User: What chemical problem does this site on an ArsR family transcriptional regulator pose for a binder?

Reply: The site is mostly helical and mixes leucine, isoleucine, valine and phenylalanine with charged and polar side chains. A binder has to cover the greasy surface while leaving the polar groups either a partner or access to water. The structures and binding effects discussed here are all computed predictions, not laboratory measurements.

User: The target sequence is: MHRKIPLDNQKLFEKIGELSNISKFRIIELTQNKEISITLLAKKANLAFNKCSNYCSELENLNLVMKEKKGKNVFVKSKVNLGKLSSVLNTLSTRL

The starting design, a 92-residue minibinder, is: SPELERQEIAILDEMARKLPGLSSVLLNLASQAATPVFLVADEPDVEEIVVNFMKEQAKQARKKGLITKKQEKEILKLLKKLIKVIVKIAKN

Structure prediction before any mutation:
């Protein structure tokens, strides 16, 4: 079967697939309000530093987080607003 | 934004009124629309991306016998309206 899904839908499926990884979801969750260094983020997410760094790079490539180098450290902040999403989902559940 | 929330509620109430007996399917499809909006909120064509995604999800629901073709068309009309409002909420 040749490609039947528009290119934009493929990118969306990749982003959804990344969030099915519980460690990557945890990274997005931990970086909602404040940027956090990869060193601290790895500790909070219970990940080896290299694994956390790789996950953050994969998430950045899909535009789900942003990275900023500040001195010796790289800081990560989520681009996904889980709070507003939760509020929208609650309204759906209430009215439907 | 209270105004955007009122717009969201108005569309959801219209869905429930026009498609009685489909609450579970409507909740599932609306949730499938809302989540991607927040994943691609930074993209310039977010509305088009999510609408195209939802066209496929609604087609699959019809193929599974969960909705009729007539219901599919009505659901997509209402989902397009809902997506526009949710995009504004996500960007606000």
């Amino acid at each position: 079967m040749h490609r039947k899904i528009p290119l934009d839908n493929q990118k969306l499926f990749e982003k959804i697939g990344e969030l099915s990884n519980i460690s990557k979801f945890r990274i997005i969750e931990l970086t909602q309000n404040k940027e956090i260094s990869i060193t601290l983020l790895a500790k909070k997410a219970n990940l080896a530093f290299n694994k956390c760094s790789n996950y953050c790079s994969e998430l950045e490539n899909l535009n789900l987080v942003m990275k900023e180098k500040k001195g010796k450290n790289v800081f990560v902040k989520s681009k996904v607003n889980l709070g507003k999403l939760s509020s929208v989902l609650n309204t759906l559940s209430t009215r439907l | 934004s209270p105004e955007l929330e009122r717009q969201e509620i108005a569309i959801l109430d219209e869905m429930a009124r026009k498609l009685p007996g489909l609450s579970s399917v409507l909740l599932n499809l609306a949730s499938q629309a809302a989540t991607p909006v927040f994943l691609v909120a930074d993209e310039p064509d977010v509305e088009e991306i999510v609408v195209n995604f939802m066209k496929e999800q609604a087609k699959q629901a019809r193929k599974k016998g969960l909705i009729t073709k007539k219901q599919e068309k009505e659901i997509l009309k209402l989902l397009k309206k809902l997506i526009k409002v949710i995009v504004k909420i996500a960007k606000n």

Each variant is compared with the parent, the best design so far. What does L82Y in the binder do?

Reply: Predicted affinity is about unchanged. L82, in the binder's fourth helix, only grazes target L92, whereas tyrosine packs against it, and binder I89 gains a hydrogen bond through the backbone with target K84. The added contact brings no clear benefit, so the parent stays.

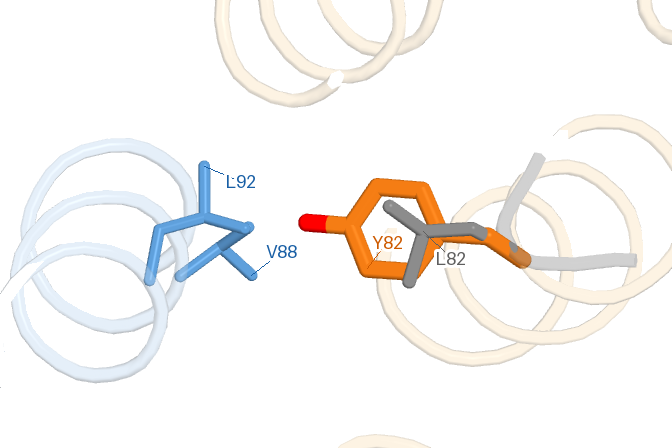
L82Y beside target V88 and L92, with the old side chain gray, the new one orange and target residues blue. Here and below, any dashes link polar atoms that lie close in one sampled model; the text goes by what most predictions agree on, which may be fewer bonds.

User: What about F38D?

Reply: Predicted affinity falls sharply. In the parent, F38 on the second helix lies against target K84, L85 and V88; with aspartate there is no reliable bound pose. Replacing a large nonpolar ring with a small charged group probably leaves that patch uncovered.

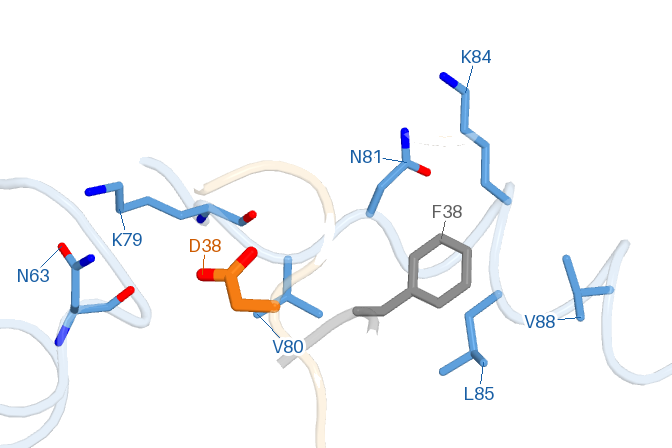
F38D laid onto the parent's pose, near target K84, L85 and V88.

User: How does D42P fare?

Reply: It brings a large fall in predicted affinity. D42 sits in a binder loop and forms a salt bridge with target K79, and the variant cannot be placed with confidence. Proline both removes the charge and restricts the backbone, so either could be responsible.

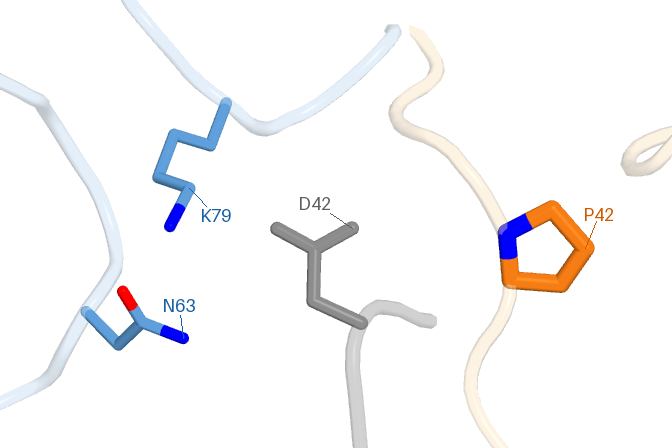
D42P superimposed on the parent's pose, with target N63 and K79.

User: And L27N?

Reply: Predicted affinity falls steeply. L27, in the second helix, nestles against target L92, S93 and L96, while the asparagine variant has no dependable pose. An amide is presumably a poor partner for those leucines, which cannot replace its hydrogen bonds to water.

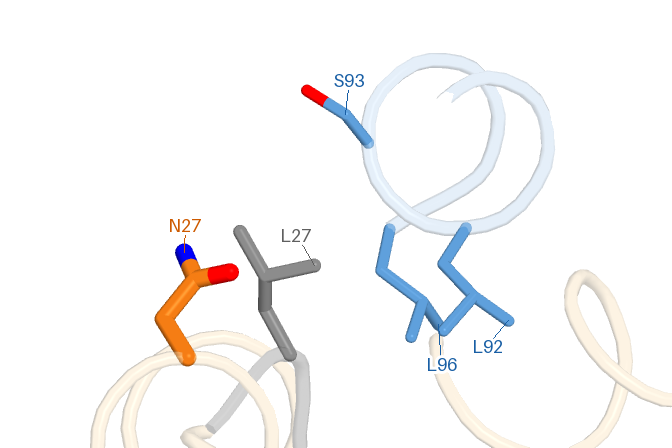
L27N laid onto the parent's pose, facing target L92, S93 and L96.

User: What happens with F38G?

Reply: The fall in predicted affinity is large. Glycine has no side chain to cover target K84, L85 and V88, and no convincing complex emerges. Since both aspartate and glycine fare badly, losing the ring looks sufficient to do the damage, though both also weaken helices.

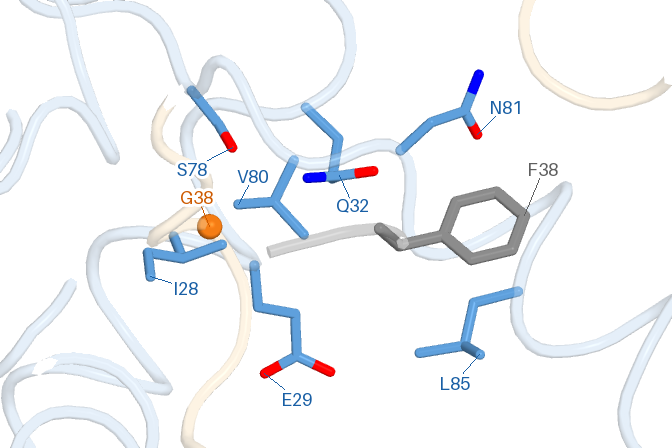
F38G placed on the parent's pose, near target V80, N81 and L85.

User: What does L39Q do?

Reply: Predicted affinity falls a long way. L39, in the second helix, packs among target K15, I16, L19 and V80 and makes a backbone hydrogen bond with K15. Glutamine rests on target L64 instead, and the binder shifts: its V40, I49 and F53 lose target K15, D8 and L12, respectively. This largely nonpolar pocket seems to help position the whole binder.

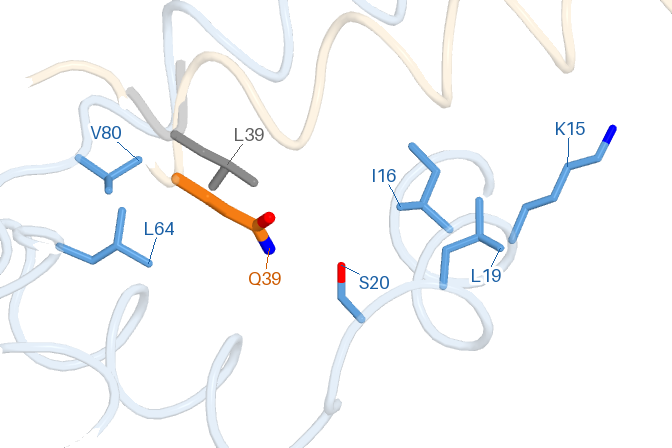
L39Q among target K15, I16, L19, L64 and V80.

User: And L12K in the binder?

Reply: Here predicted affinity falls. The leucine, on the first helix, contacts target T91, L92, R95 and L96, but lysine keeps only L92, and binder I9 also loses R95. A positive charge probably sits badly beside an arginine and these leucines.

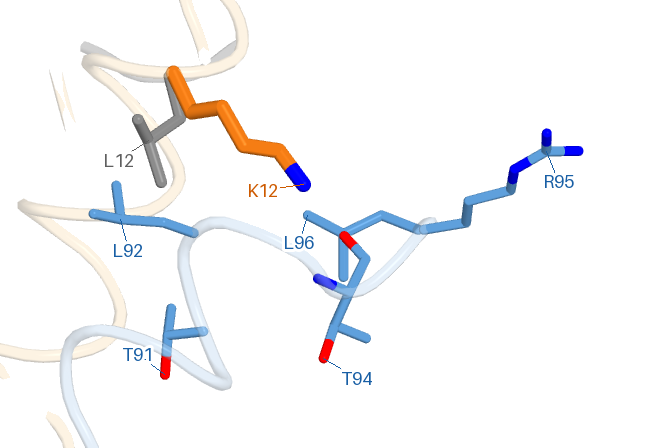
Binder L12K near target T91, L92, R95 and L96.

User: What comes of S31A?

Reply: A fall in predicted affinity. Serine and alanine at this second-helix position both make only glancing contact with target L89 and L92, so the contacts do not explain the loss.

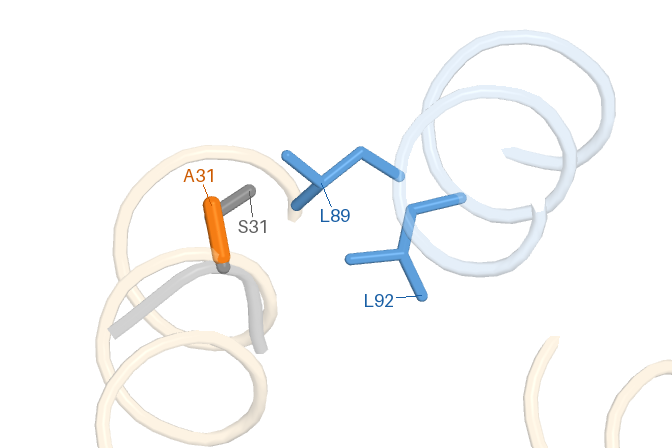
S31A beside target L89 and L92.

User: How about I86G?

Reply: Predicted affinity falls. I86, in the fourth helix, leans on target V88, and glycine makes no lasting contact. Binder F53 also loses target F13. New hydrogen bonds from binder N52 and I89 to target D8 and K84 apparently do not compensate for the lost packing.

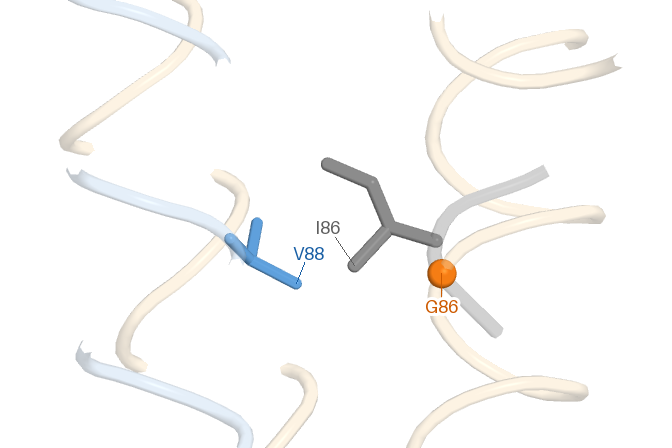
I86G opposite target V88.

User: What does L27D give?

Reply: With aspartate, predicted affinity falls heavily. Leucine's packing on target L92, S93 and L96 gives way to a complex with no trustworthy pose. Neutral asparagine does likewise, which suggests that the trouble is losing a hydrophobic side chain, whatever the charge.

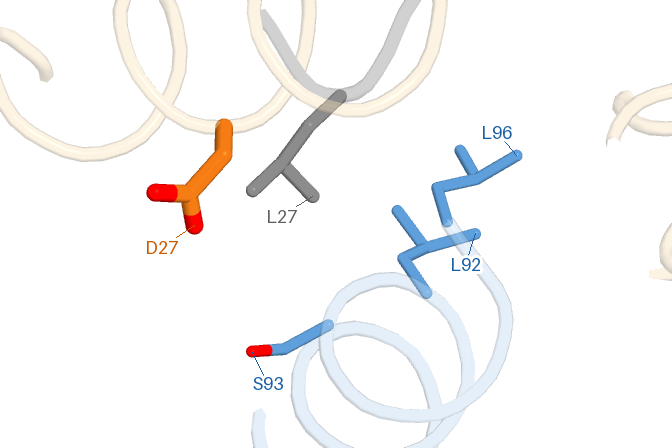
L27D superimposed on the parent's pose, with target L92, S93 and L96.

User: And D45N?

Reply: Predicted affinity holds about level. D45, in a binder loop, lies near the like-charged target D8, and asparagine turns that encounter into a hydrogen bond. The chemistry looks better, but water may already screen the repulsion. The starting design remains the parent.

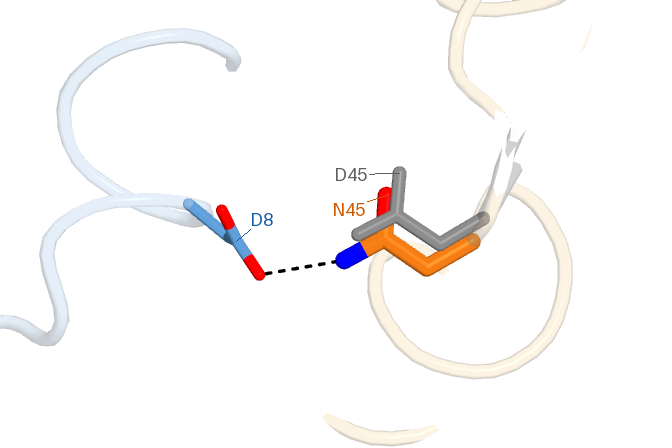
D45N next to target D8.

User: What is the effect of P36A?

Reply: Predicted affinity rises, and this variant becomes the parent. Proline and alanine both pack on target L12. Nearby, binder D42 gains a hydrogen bond to target N63, while binder L39 loses its backbone hydrogen bond with target K15. Alanine restores a backbone NH and suits helices, so it may let this part of the second helix settle more favorably.

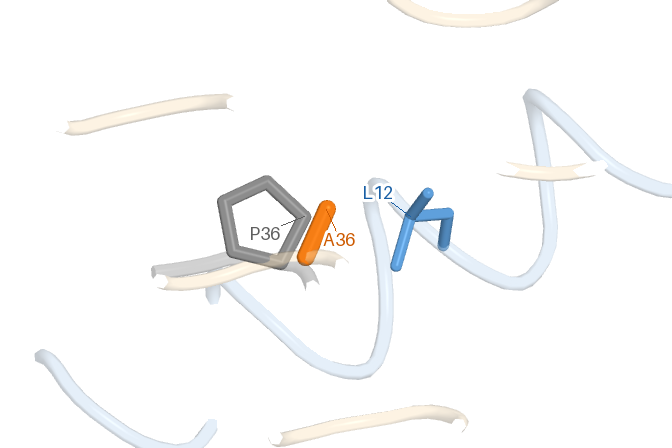
P36A against target L12.

User: How does N52D compare with that parent?

Reply: It makes predicted affinity fall. At this third-helix position, both residues merely brush target N9. The added negative charge might be unwelcome near target D8, but no change in contacts shows that.

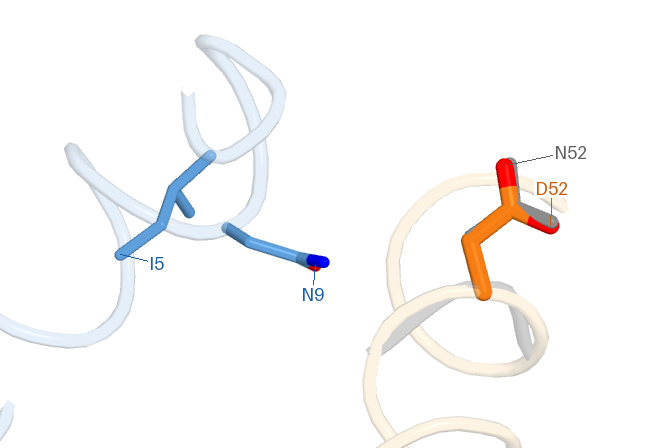
N52D near target I5 and N9.

User: What about E8Y in the binder?

Reply: There is no real change in predicted affinity. E8, on the first helix, packs on target T91; tyrosine also reaches V88 and L92 and hydrogen-bonds to the V88 backbone. Binder L27 regains target S93, but binder L26 loses target L96, and binder I86 and I89 lose V88. The ring seems to trade one set of contacts for another, and it is not kept.

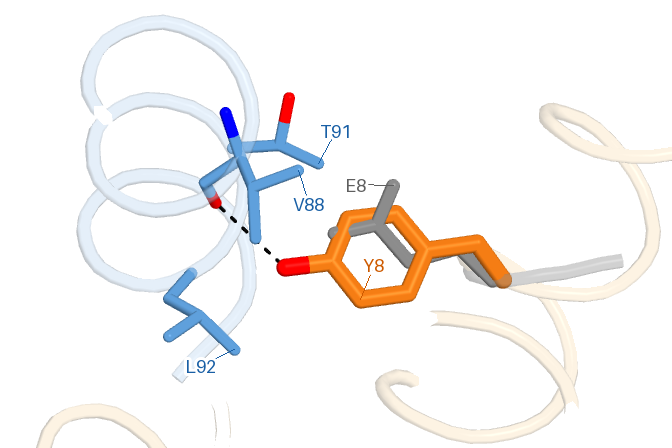
E8Y with target V88, T91 and L92.

User: And E56A?

Reply: Predicted affinity stays much the same. Glutamate and alanine on this part of the third helix both hardly reach target N9, though binder L27 picks up target S93. The acid appears dispensable, and the parent is unchanged.

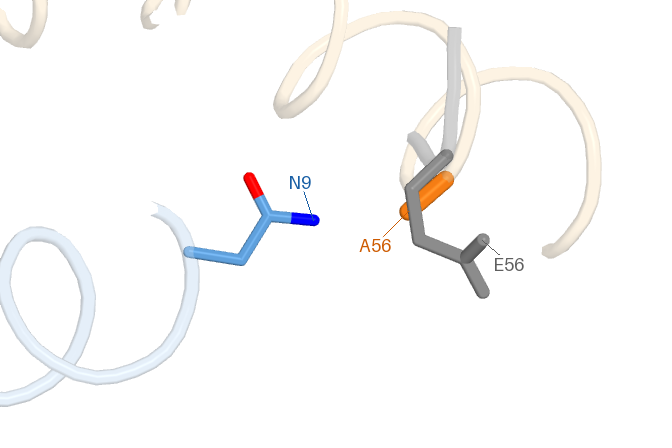
E56A near target N9.

User: What does N52Q do?

Reply: Predicted affinity falls. Glutamine skims target N9 just as asparagine does, and binder L27 adds a contact with target S93. Because a neutral replacement also loses ground, charge alone cannot account for this position. The contacts leave the preference for asparagine unexplained.

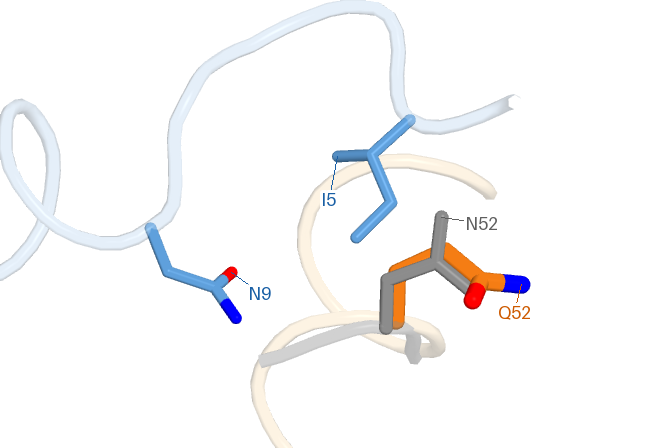
N52Q beside target I5 and N9.

User: How does I86L turn out?

Reply: The result is a fall in predicted affinity. Leucine still packs on target V88, but binder I89 no longer does. Taken with the glycine variant, this suggests that isoleucine's branched shape matters as well as its hydrophobicity.

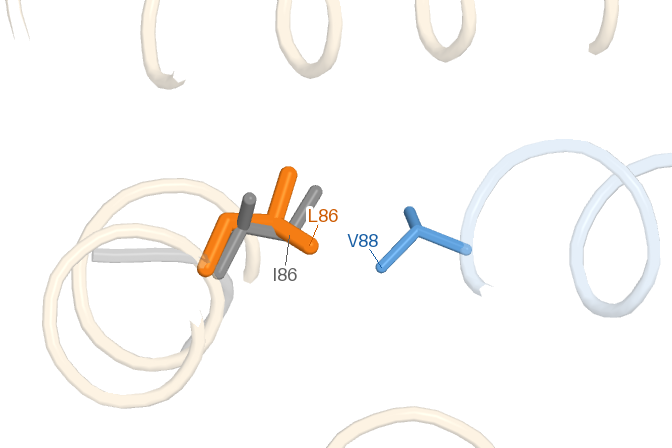
I86L against target V88.

User: And L39F?

Reply: Predicted affinity falls markedly. Phenylalanine keeps leucine's contacts with target K15, I16, L19 and V80, adds L64 and restores the backbone hydrogen bond with K15; binder L27 also gains target S93. Those gains give no hint of the loss. The ring may be too bulky or rigid, so that the pocket favors leucine's shape as well as its nonpolar character.

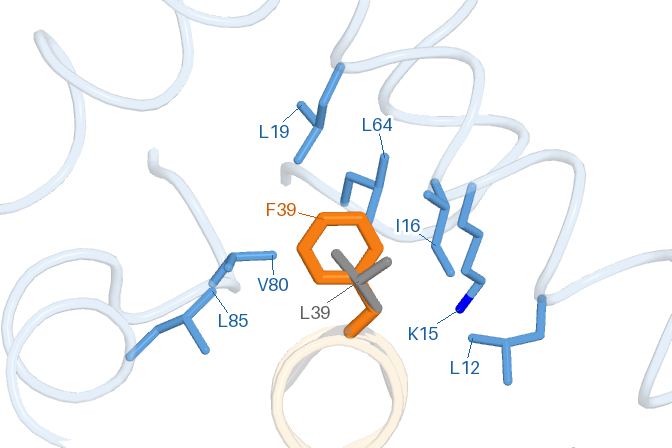
L39F among target K15, I16, L19, L64 and V80.

User: What happens with Q32L?

Reply: Predicted affinity rises, and the substitution is kept. Q32, in the second helix, has no consistent target contact, whereas leucine lightly touches target I16, and binder Q57 now packs on target F13. Leucine may extend the nonpolar face and help neighboring residues settle, since its own contact is slight.

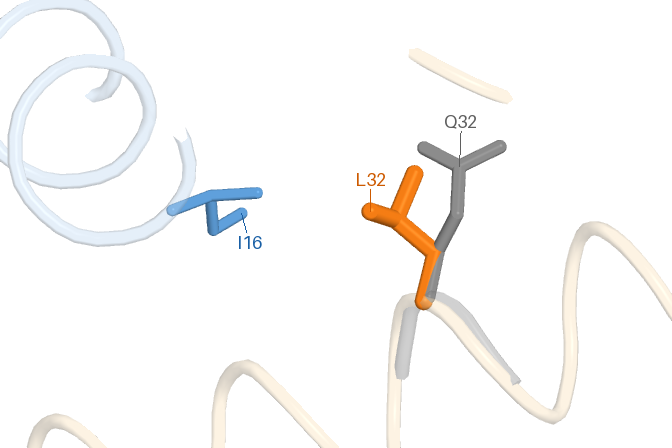
Q32L near target I16.

User: Which design is best overall?

Reply: The one carrying Q32L/P36A. Its predicted affinity is far above the starting design's, and its interface is modelled with confidence.

Its sequence is: SPELERQEIAILDEMARKLPGLSSVLLNLASLAATAVFLVADEPDVEEIVVNFMKEQAKQARKKGLITKKQEKEILKLLKKLIKVIVKIAKN

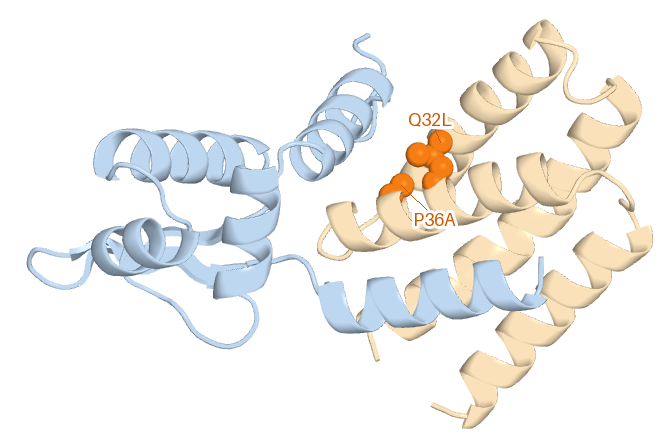
The final complex, with the target pale blue, the binder pale orange and the side chains changed by Q32L/P36A as orange spheres.

User: So what does this target want from a binder?

Reply: The predictions favor closely fitted hydrophobic side chains, especially along the binder's second helix. F38 supplies a ring for target K84, L85 and V88, and L39 fits among target K15, I16, L19 and V80. Binder L12 and L27 cover the region around target L92, while binder I86 suits target V88. At the margins, the predictions favor alanine over proline at 36 and leucine over glutamine at 32. They also favor keeping D42, paired with target K79 and N63, along with S31 and N52, whose roles are unclear.

They argue against polar or charged residues at binder positions 12, 27, 38 and 39, glycine at 38 or 86, and proline at 42. Even nonpolar replacements can lower predicted affinity, as phenylalanine at 39 and leucine at 86 show. Extra contacts at 8, 45 or 82 leave it about level, so fit appears to matter more than simply touching more of the target.